# A nanobody interface with 2-oxo-4-hydroxy-4-carboxy-5-ureidoimidazoline decarboxylase

Target, the commelinid decarboxylase: MATLTVEDVLRVNGSRRFAVALAAASPFGSLADALLAARRIWRNEVDVPGWLEAFAANPPIGTTSLSISKWSKEEQSVARSTATHSTAQDLSEWNAKYRDKFGFVFLICATGRTAPEVLAELKRRYANTMIVELEIAAEEELKITELRLAKLFSPETAAPRL

Starting nanobody (VHH): QVQLVESGGGSVQAGGSLRLSCAASGSTSRLKVMGWFRQAPGKEREGVAALYPNFGLAYYANSVKGRFTVSLDNAKNTVYLQMNSLKPEDTALYYCAAAKNLGYPILDPSNYDYWGQGTQVTVSA

Co-folded model of the target and the binder:
């Protein structure tokens, strides 16, 4: 059984509304149980302000800041290693356009995606309406949350020190 | 830029109603959130209500839910705050605010870029 604190969940998803609800639903008997609860809570119990709070906690794709988390670096590793100078410049420009249009950062679960693939998706999604894009961003945040929950339950993360 | 001008403040007896208006001018097409804040003497500025125009969503402080309604007239670029069942504790200087980016919490004044000068609301017992 795994008991989660609010702070544990905030490492996984930046919404306090989500973190309080998921921590209160713990302990979980397995990762699978935690994922089911996270999915239900995110889709049905977190309102739009709570979604937007979580979005704001994610760094833009291609951020070079040394303050970017280890988990964010791993999630973006393929995109970071496949970025050319011109692709990185295009990502920066289109991230700014996206944020200007929608009011939140471009959000995509980047695991396994190349920089050109991320850029293509950014350009495609830029054409969406506000409501369509909000719902897509919320589902991408859920995918990121699921990956980070799996990392939190990892034997390496939970391994005892002697 | 964006300029915000409030109007509609005044004095009213407890249980009464007032309607505040906030006329927005300038580069208003990029505004993502508009809100109402208030500050009573000796207290911190607090969020009252906010509207996400592009999502059609409105949010309220718990202290005003069911009594206050925020709305937008896009044709006039004007945000309204209808205040019903007013109480003496609603007495404050009321500010209109707006932002180009979505900040959180939505009722946190630090997340707003543009501010009006305020309109006084006084509710007598």
């Amino acid at each position: 059984m795994a008991t989660l604190t609010v702070e544990d969940v905030l490492r996984v998803n930046g919404s306090r509304r989500f973190a309080v609800a998921l921590a209160a639903a713990s302990p979980f008997g397995s990762l699978a149980d935690a994922l089911l609860a996270a999915r239900r809570i995110w889709r049905n119990e977190v309102d739009v302000p709570g979604w937007l709070e979580a979005f704001a906690a994610n760094p833009p794709i291609g951020t070079t800041s040394l303050s970017i988390s280890k988990w964010s670096k791993e999630e973006q590793s393929v995109a970071r290693s496949t970025a050319t100078h011109s692709t990185a410049q295009d990502l920066s420009e289109w991230n700014a356009k996206y944020r200007d249009k929608f009011g939140f950062v471009f959000l995509i679960c980047a695991t396994g995606r190349t920089a050109p693939e991320v850029l293509a998706e950014l350009k495609r999604r830029y054409a969406n309406t506000m409501i369509v894009e909000l719902e897509i961003a919320a589902e991408e945040e859920l995918k990121i949350t699921e990956l980070r929950l799996a990392k939190l339950f990892s034997p390496e993360t939970a391994a005892p020190r002697l | 830029q964006v300029q915000l001008v409030e109007s509609g403040g005044g004095s009213v007896q407890a249980g009464g109603s007032l309607r505040l208006s906030c006329a927005a001018s300038g580069s208003t097409s990029r505004l993502k959130v508009m809100g109402w804040f208030r500050q009573a003497p000796g207290k911190e500025r607090e969020g009252v209500a906010a509207l996400y125009p592009n999502f059609g969503l409105a949010y309220y402080a718990n202290s005003v839910k069911g009594r206050f309604t925020v709305s937008l007239d896009n044709a006039k670029n004007t945000v309204y705050l209808q205040m019903n069942s007013l109480k003496p504790e609603d007495t404050a200087l009321y500010y209109c605010a707006a932002a180009k980016n979505l900040g959180y919490p939505i009722l946190d004044p630090s997340n707003y870029d543009y501010w009006g000068q305020g309109t006084q609301v006084t509710v007598s017992a």

The site is mostly helical. It combines nonpolar target residues (V48, P49, L52, A56, F102, F104, M130, I131, L134) with acidic ones (D47, E53, D100), along with K101 and the loop residue G103. Numbering is sequential along each chain and follows no antibody scheme. All structures and effects described here are model predictions, untested by experiment.

## Aromatic positions in CDR2 and CDR3

Trial 1 makes Y52→I in CDR2. The starting design cannot be placed reliably on the target, so the tyrosine's contacts are unknown. Predicted binding is weaker. The variant has no dependable pose either, leaving no contacts to explain the result.

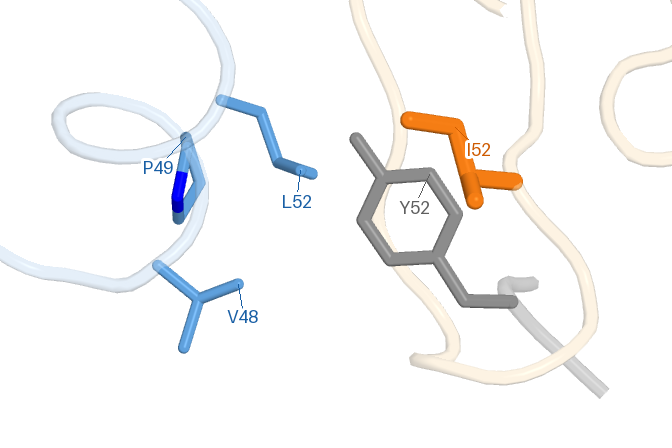
Binder mutation Y52→I, with the old side chain in gray, the new one in orange and target V48, P49 and L52 in blue. Throughout, dashed lines are the polar contacts of just the one model drawn; the discussion ignores those that don't recur across predictions.

Trial 2 tries Y52→L, again on the starting design. It ranks worse, and its placement remains uncertain. The two aliphatic replacements together suggest that hydrophobicity alone does not substitute for the tyrosine's ring or hydroxyl.

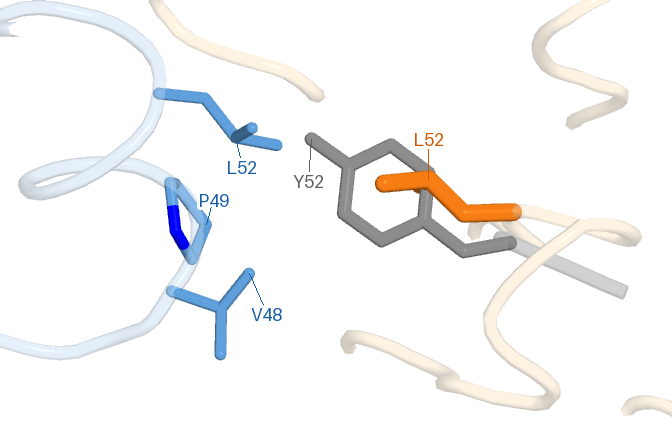
Binder mutation Y52→L with target V48, P49 and L52.

Trial 3 combines Y59→M in CDR2 with Y104→W in CDR3, replacing tyrosines whose partners are still undefined. The pair is disfavored by the calculation. No reliable pose emerges, and the effect of the flexible methionine cannot be separated from that of the larger ring.

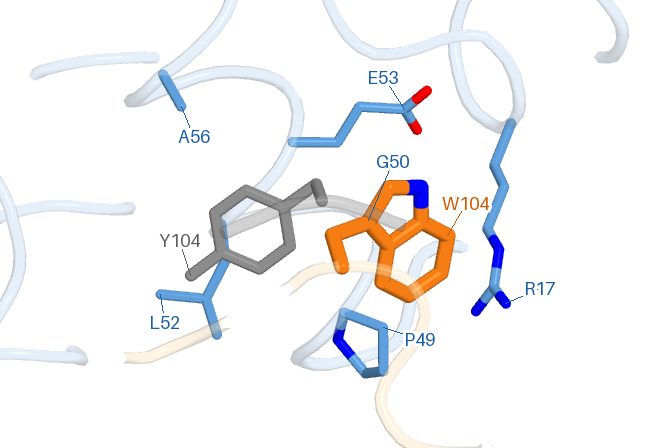
Binder mutation Y104→W with target residues including P49, L52, E53 and A56.

Trial 4 changes only the first of those tyrosines, with Y59→N. Predicted binding is reduced, so the starting sequence remains the best design so far. A small polar amide may offer too little packing surface, although the pose is too uncertain to show this.

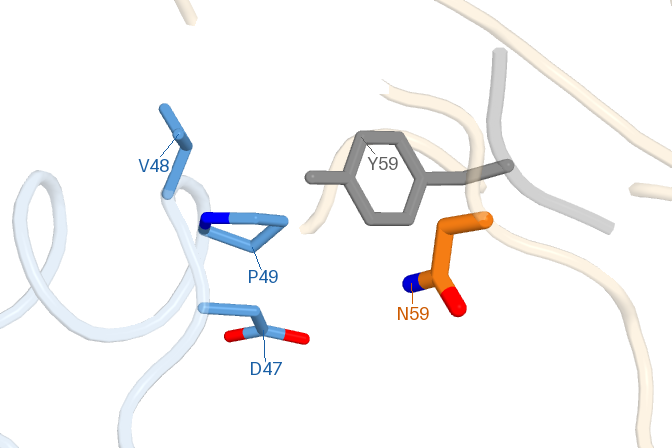
Binder mutation Y59→N with target D47, V48 and P49.

## CDR2 and the patch around target M130

Trial 5 makes N54→H, at another position with no assignable contacts. Predicted binding is improved, and H54 is carried forward. The nanobody now adopts a well-defined pose, with the histidine against target M130. A flat imidazole ring plausibly suits the methionine side chain better than the smaller amide does.

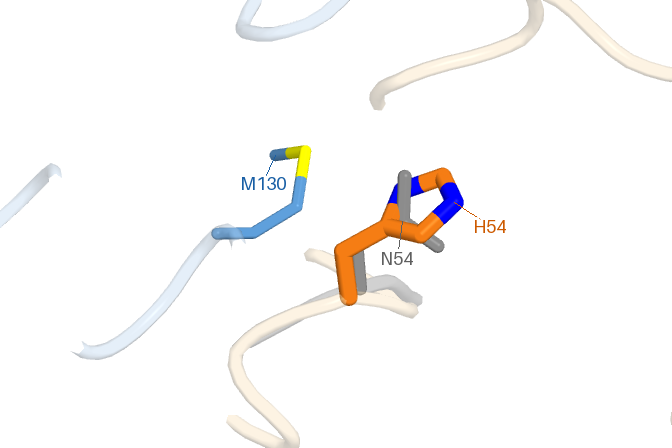
Binder mutation N54→H with target M130.

Trial 6 pairs F55→Y with Y104→R. In the best design so far, binder F55 rests against target V48, M130 and L134, while binder Y104 meets target P49 and E53. The variant ranks far worse. Its pose is no longer reliable, so nothing shows that the arginine pairs with target E53, and either mutation could be responsible.

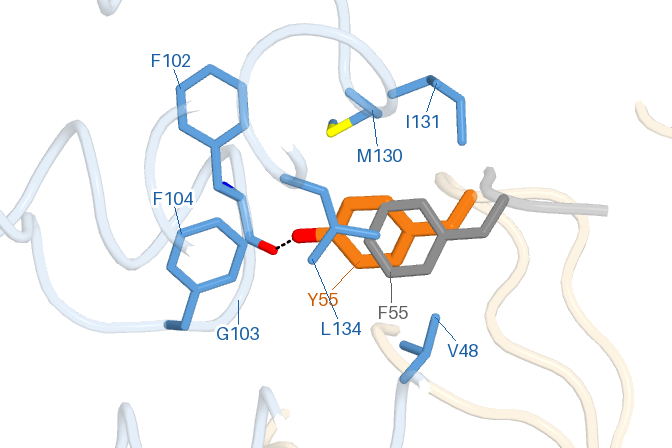
Binder mutation F55→Y with target residues including V48, F102, M130 and L134.

Trial 7 makes F55→Y alone, adding a hydroxyl to the ring that contacts target V48, M130 and L134. Predicted binding is much weaker. The pose again becomes uncertain, so this mutation is enough for a large loss in this background. A likely cost is the removal of water from a polar group entering a nonpolar patch.

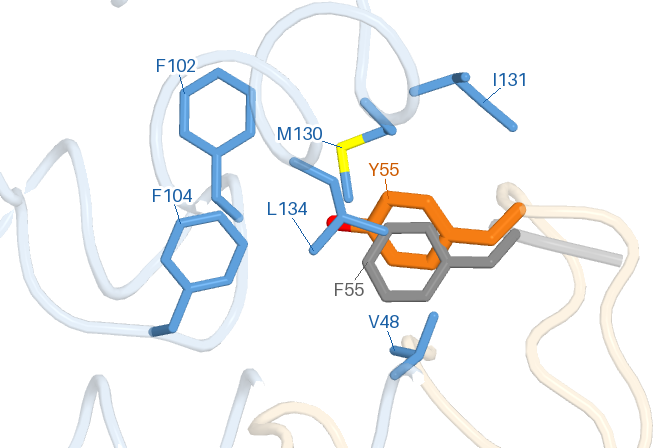
Binder mutation F55→Y with target V48, F102, F104, M130, I131 and L134.

## The center of CDR3

Trial 8 introduces G103→L in the binder, where the glycine has no persistent contact with the target. The mutation is computed to be favorable and is kept. The leucine only grazes target L52. It may add a little nonpolar contact, or restrict a loop that glycine leaves flexible.

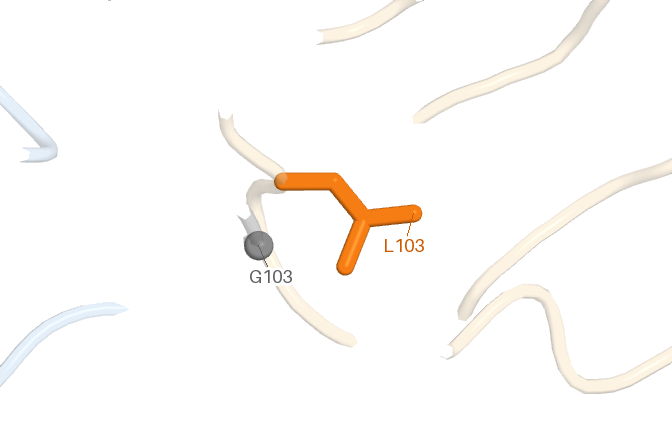
Binder mutation G103→L, with no target residue near enough to be drawn.

Trial 9 combines Y59→P with L102→R. Binder Y59 lies against target P49, while binder L102 contacts target L52, G103 and F104 and forms a backbone-to-backbone hydrogen bond with that glycine. The calculation strongly disfavors the pair. The variant cannot be placed with confidence. Proline could distort the CDR2 backbone and arginine would bring charge to a nonpolar surface, but their contributions are not separated.

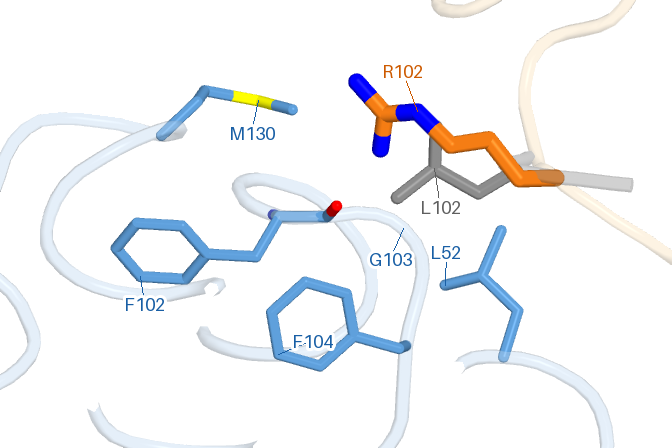
Binder mutation L102→R, laid onto the earlier design's pose, with target L52, F102, G103, F104 and M130.

Trial 10 makes P105→L, replacing a proline that has no lasting target contact. Predicted binding is stronger, and L105 joins H54 and L103 in the best design so far. The leucine makes no lasting contact either, so contacts do not explain the gain. Releasing proline's backbone constraint may help CDR3 settle.

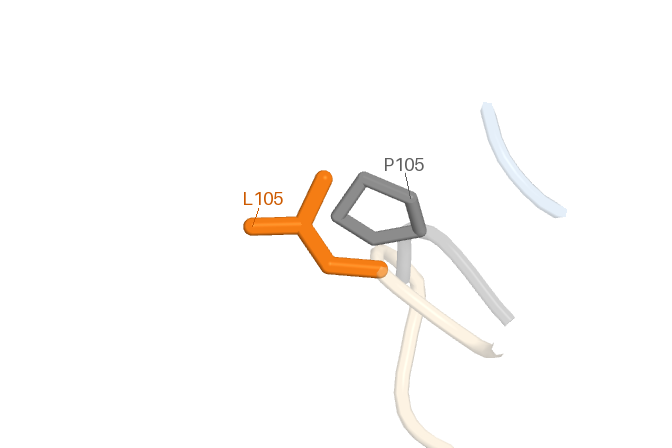
Binder mutation P105→L, with no target residue close enough to appear.

## The surface from target D100 to L134

Trial 11 makes H54→W and K100→Y. Binder H54 sits against target M130, and binder K100 lightly brushes target G103. Predicted binding is greatly reduced. The tryptophan still meets target M130, but the tyrosine finds no steady partner, and binder R30 loses its packing against target D100. The larger rings may shift the loops, though neither can be blamed individually.

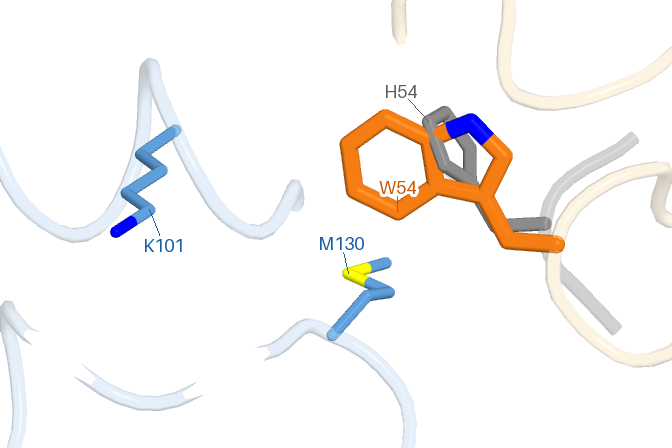
Binder mutation H54→W with target K101 and M130.

Trial 12 applies F55→Y to the binder that now carries L103 and L105, where the phenylalanine contacts target V48, M130, I131 and L134. This variant ranks worse. The pose holds this time: the tyrosine hydrogen-bonds to the backbone of target F102 and keeps the same packing partners except V48. The new bond apparently does not repay the lost contact and the cost of burying a hydroxyl.

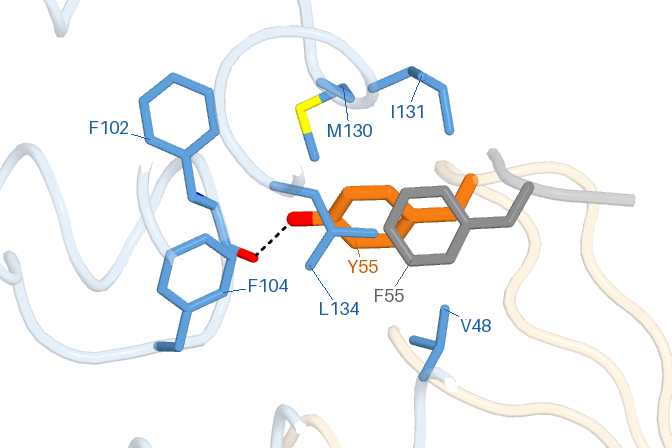
Binder mutation F55→Y with target V48, F102, F104, M130, I131 and L134.

Trial 13 makes K100→R, preserving the charge of a lysine that only skims target G103. Predicted binding is essentially unchanged, and the lysine stays. The arginine forms a salt bridge with target D100, but such a pair may gain little over leaving both charges in water.

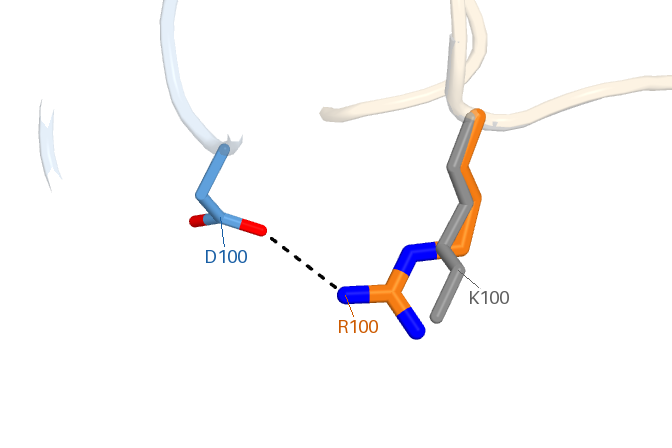
Binder mutation K100→R with target D100.

Trial 14 combines F55→Y with L107→Y in CDR3. Binder F55 contacts target V48, M130, I131 and L134, whereas binder L107 has no stable target partner. The pair is favored by the calculation, and both mutations are carried forward. Binder Y55 makes the same contacts as in trial 12, and Y107 has no stable partner either. Packing is lost between binder R30 and target D100, which are joined by a salt bridge in the new design, and between binder K32 and target F102 and M130.

Because this variant differs from that of trial 12 only by L107→Y, that mutation accounts for the difference between them, perhaps by altering how CDR3 is supported. It is not tried alone, so whether Y55 is preferable to F55 alongside it is unknown.

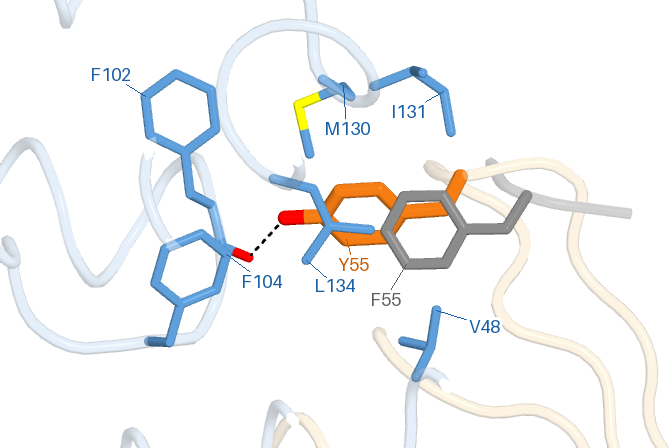
Binder mutation F55→Y with target residues including F102, M130, I131 and L134.

Trial 15 makes R30→S in CDR1, replacing the arginine that pairs with target D100. The variant ranks about the same and is not adopted. Serine makes no sustained contact, which suggests, as trial 13 does, that a salt bridge to this aspartate contributes little.

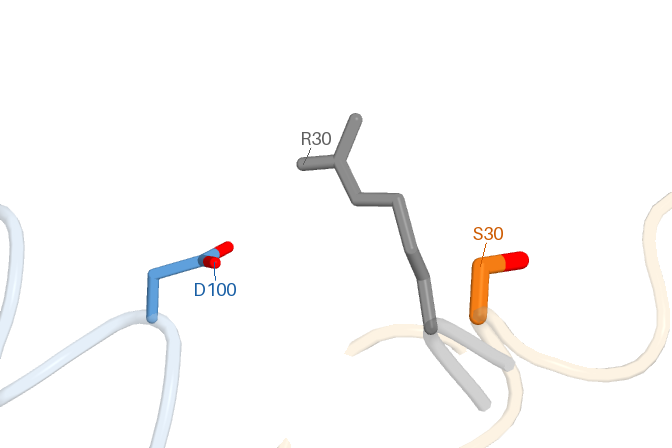
Binder mutation R30→S with target D100.

## The helix around target P49

Trial 16 combines Y59→W with Y104→R. Binder Y59 contacts target D47 and P49, and binder Y104 lies along target P49, L52, E53 and A56. The change is computed to be highly unfavorable, and both tyrosines are retained. No trustworthy pose remains. Arginine may cover the helix less well than an aromatic ring, or tryptophan may be too bulky. Both trials containing Y104→R also carry another mutation, so its own effect is unresolved.

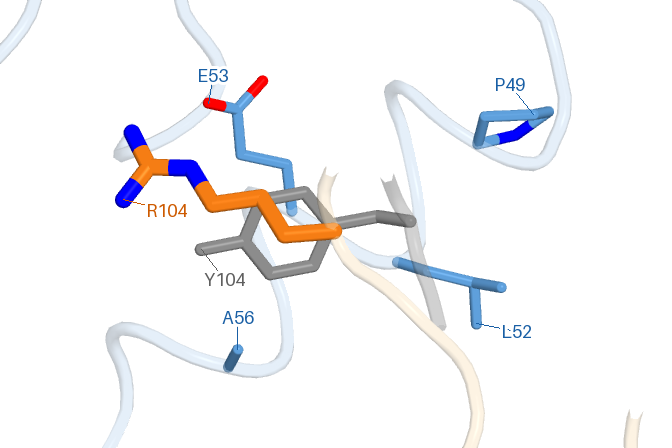
Binder mutation Y104→R, laid onto the earlier design's pose, with target P49, L52, E53 and A56.

## The interface as a whole

The best design overall comes from trial 14 and carries N54→H, F55→Y, G103→L, P105→L and L107→Y. It ranks far better than the starting nanobody, and its interface is predicted with confidence.

Final sequence: QVQLVESGGGSVQAGGSLRLSCAASGSTSRLKVMGWFRQAPGKEREGVAALYPHYGLAYYANSVKGRFTVSLDNAKNTVYLQMNSLKPEDTALYYCAAAKNLLYLIYDPSNYDYWGQGTQVTVSA

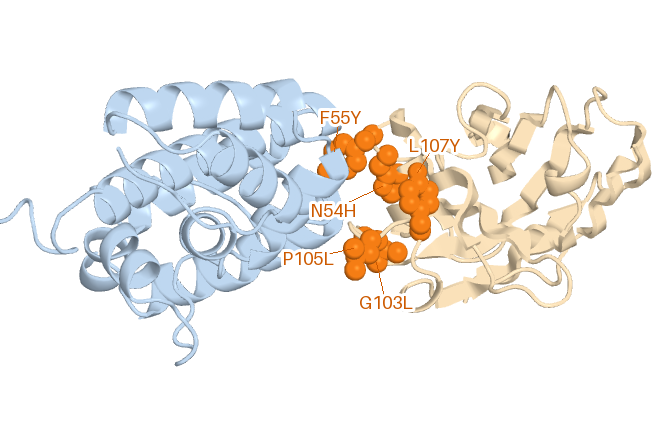
The whole final complex, with the target in pale blue, the binder in pale orange and side chains that differ from the start as orange spheres.

The predictions favor a binder that covers this site with aromatic and nonpolar side chains. Binder Y52, Y59 and Y104 gather around target P49, binder L57 meets target V48, and binder L102 contacts target L52 and G103. Position 55 places a ring against target M130, I131 and L134; tyrosine there adds a backbone hydrogen bond but is favored only together with Y107. Histidine is preferred to asparagine at binder position 54, although it is not among the final design's main contacts.

Within CDR3, the predictions also favor L103, L105 and Y107, which touch the target little or not at all and may act through loop shape. Binder R30 and K32 reach the side chain and backbone of target D100, respectively, but adding or removing a salt bridge there leaves predicted binding about the same.

The changes to avoid are isoleucine or leucine at binder position 52, asparagine at 59, and F55→Y on its own. With less certainty, since they appear only in pairs, the predictions also argue against arginine at 102 or 104, proline or methionine at 59, tryptophan at 54, 59 or 104, and tyrosine at 100.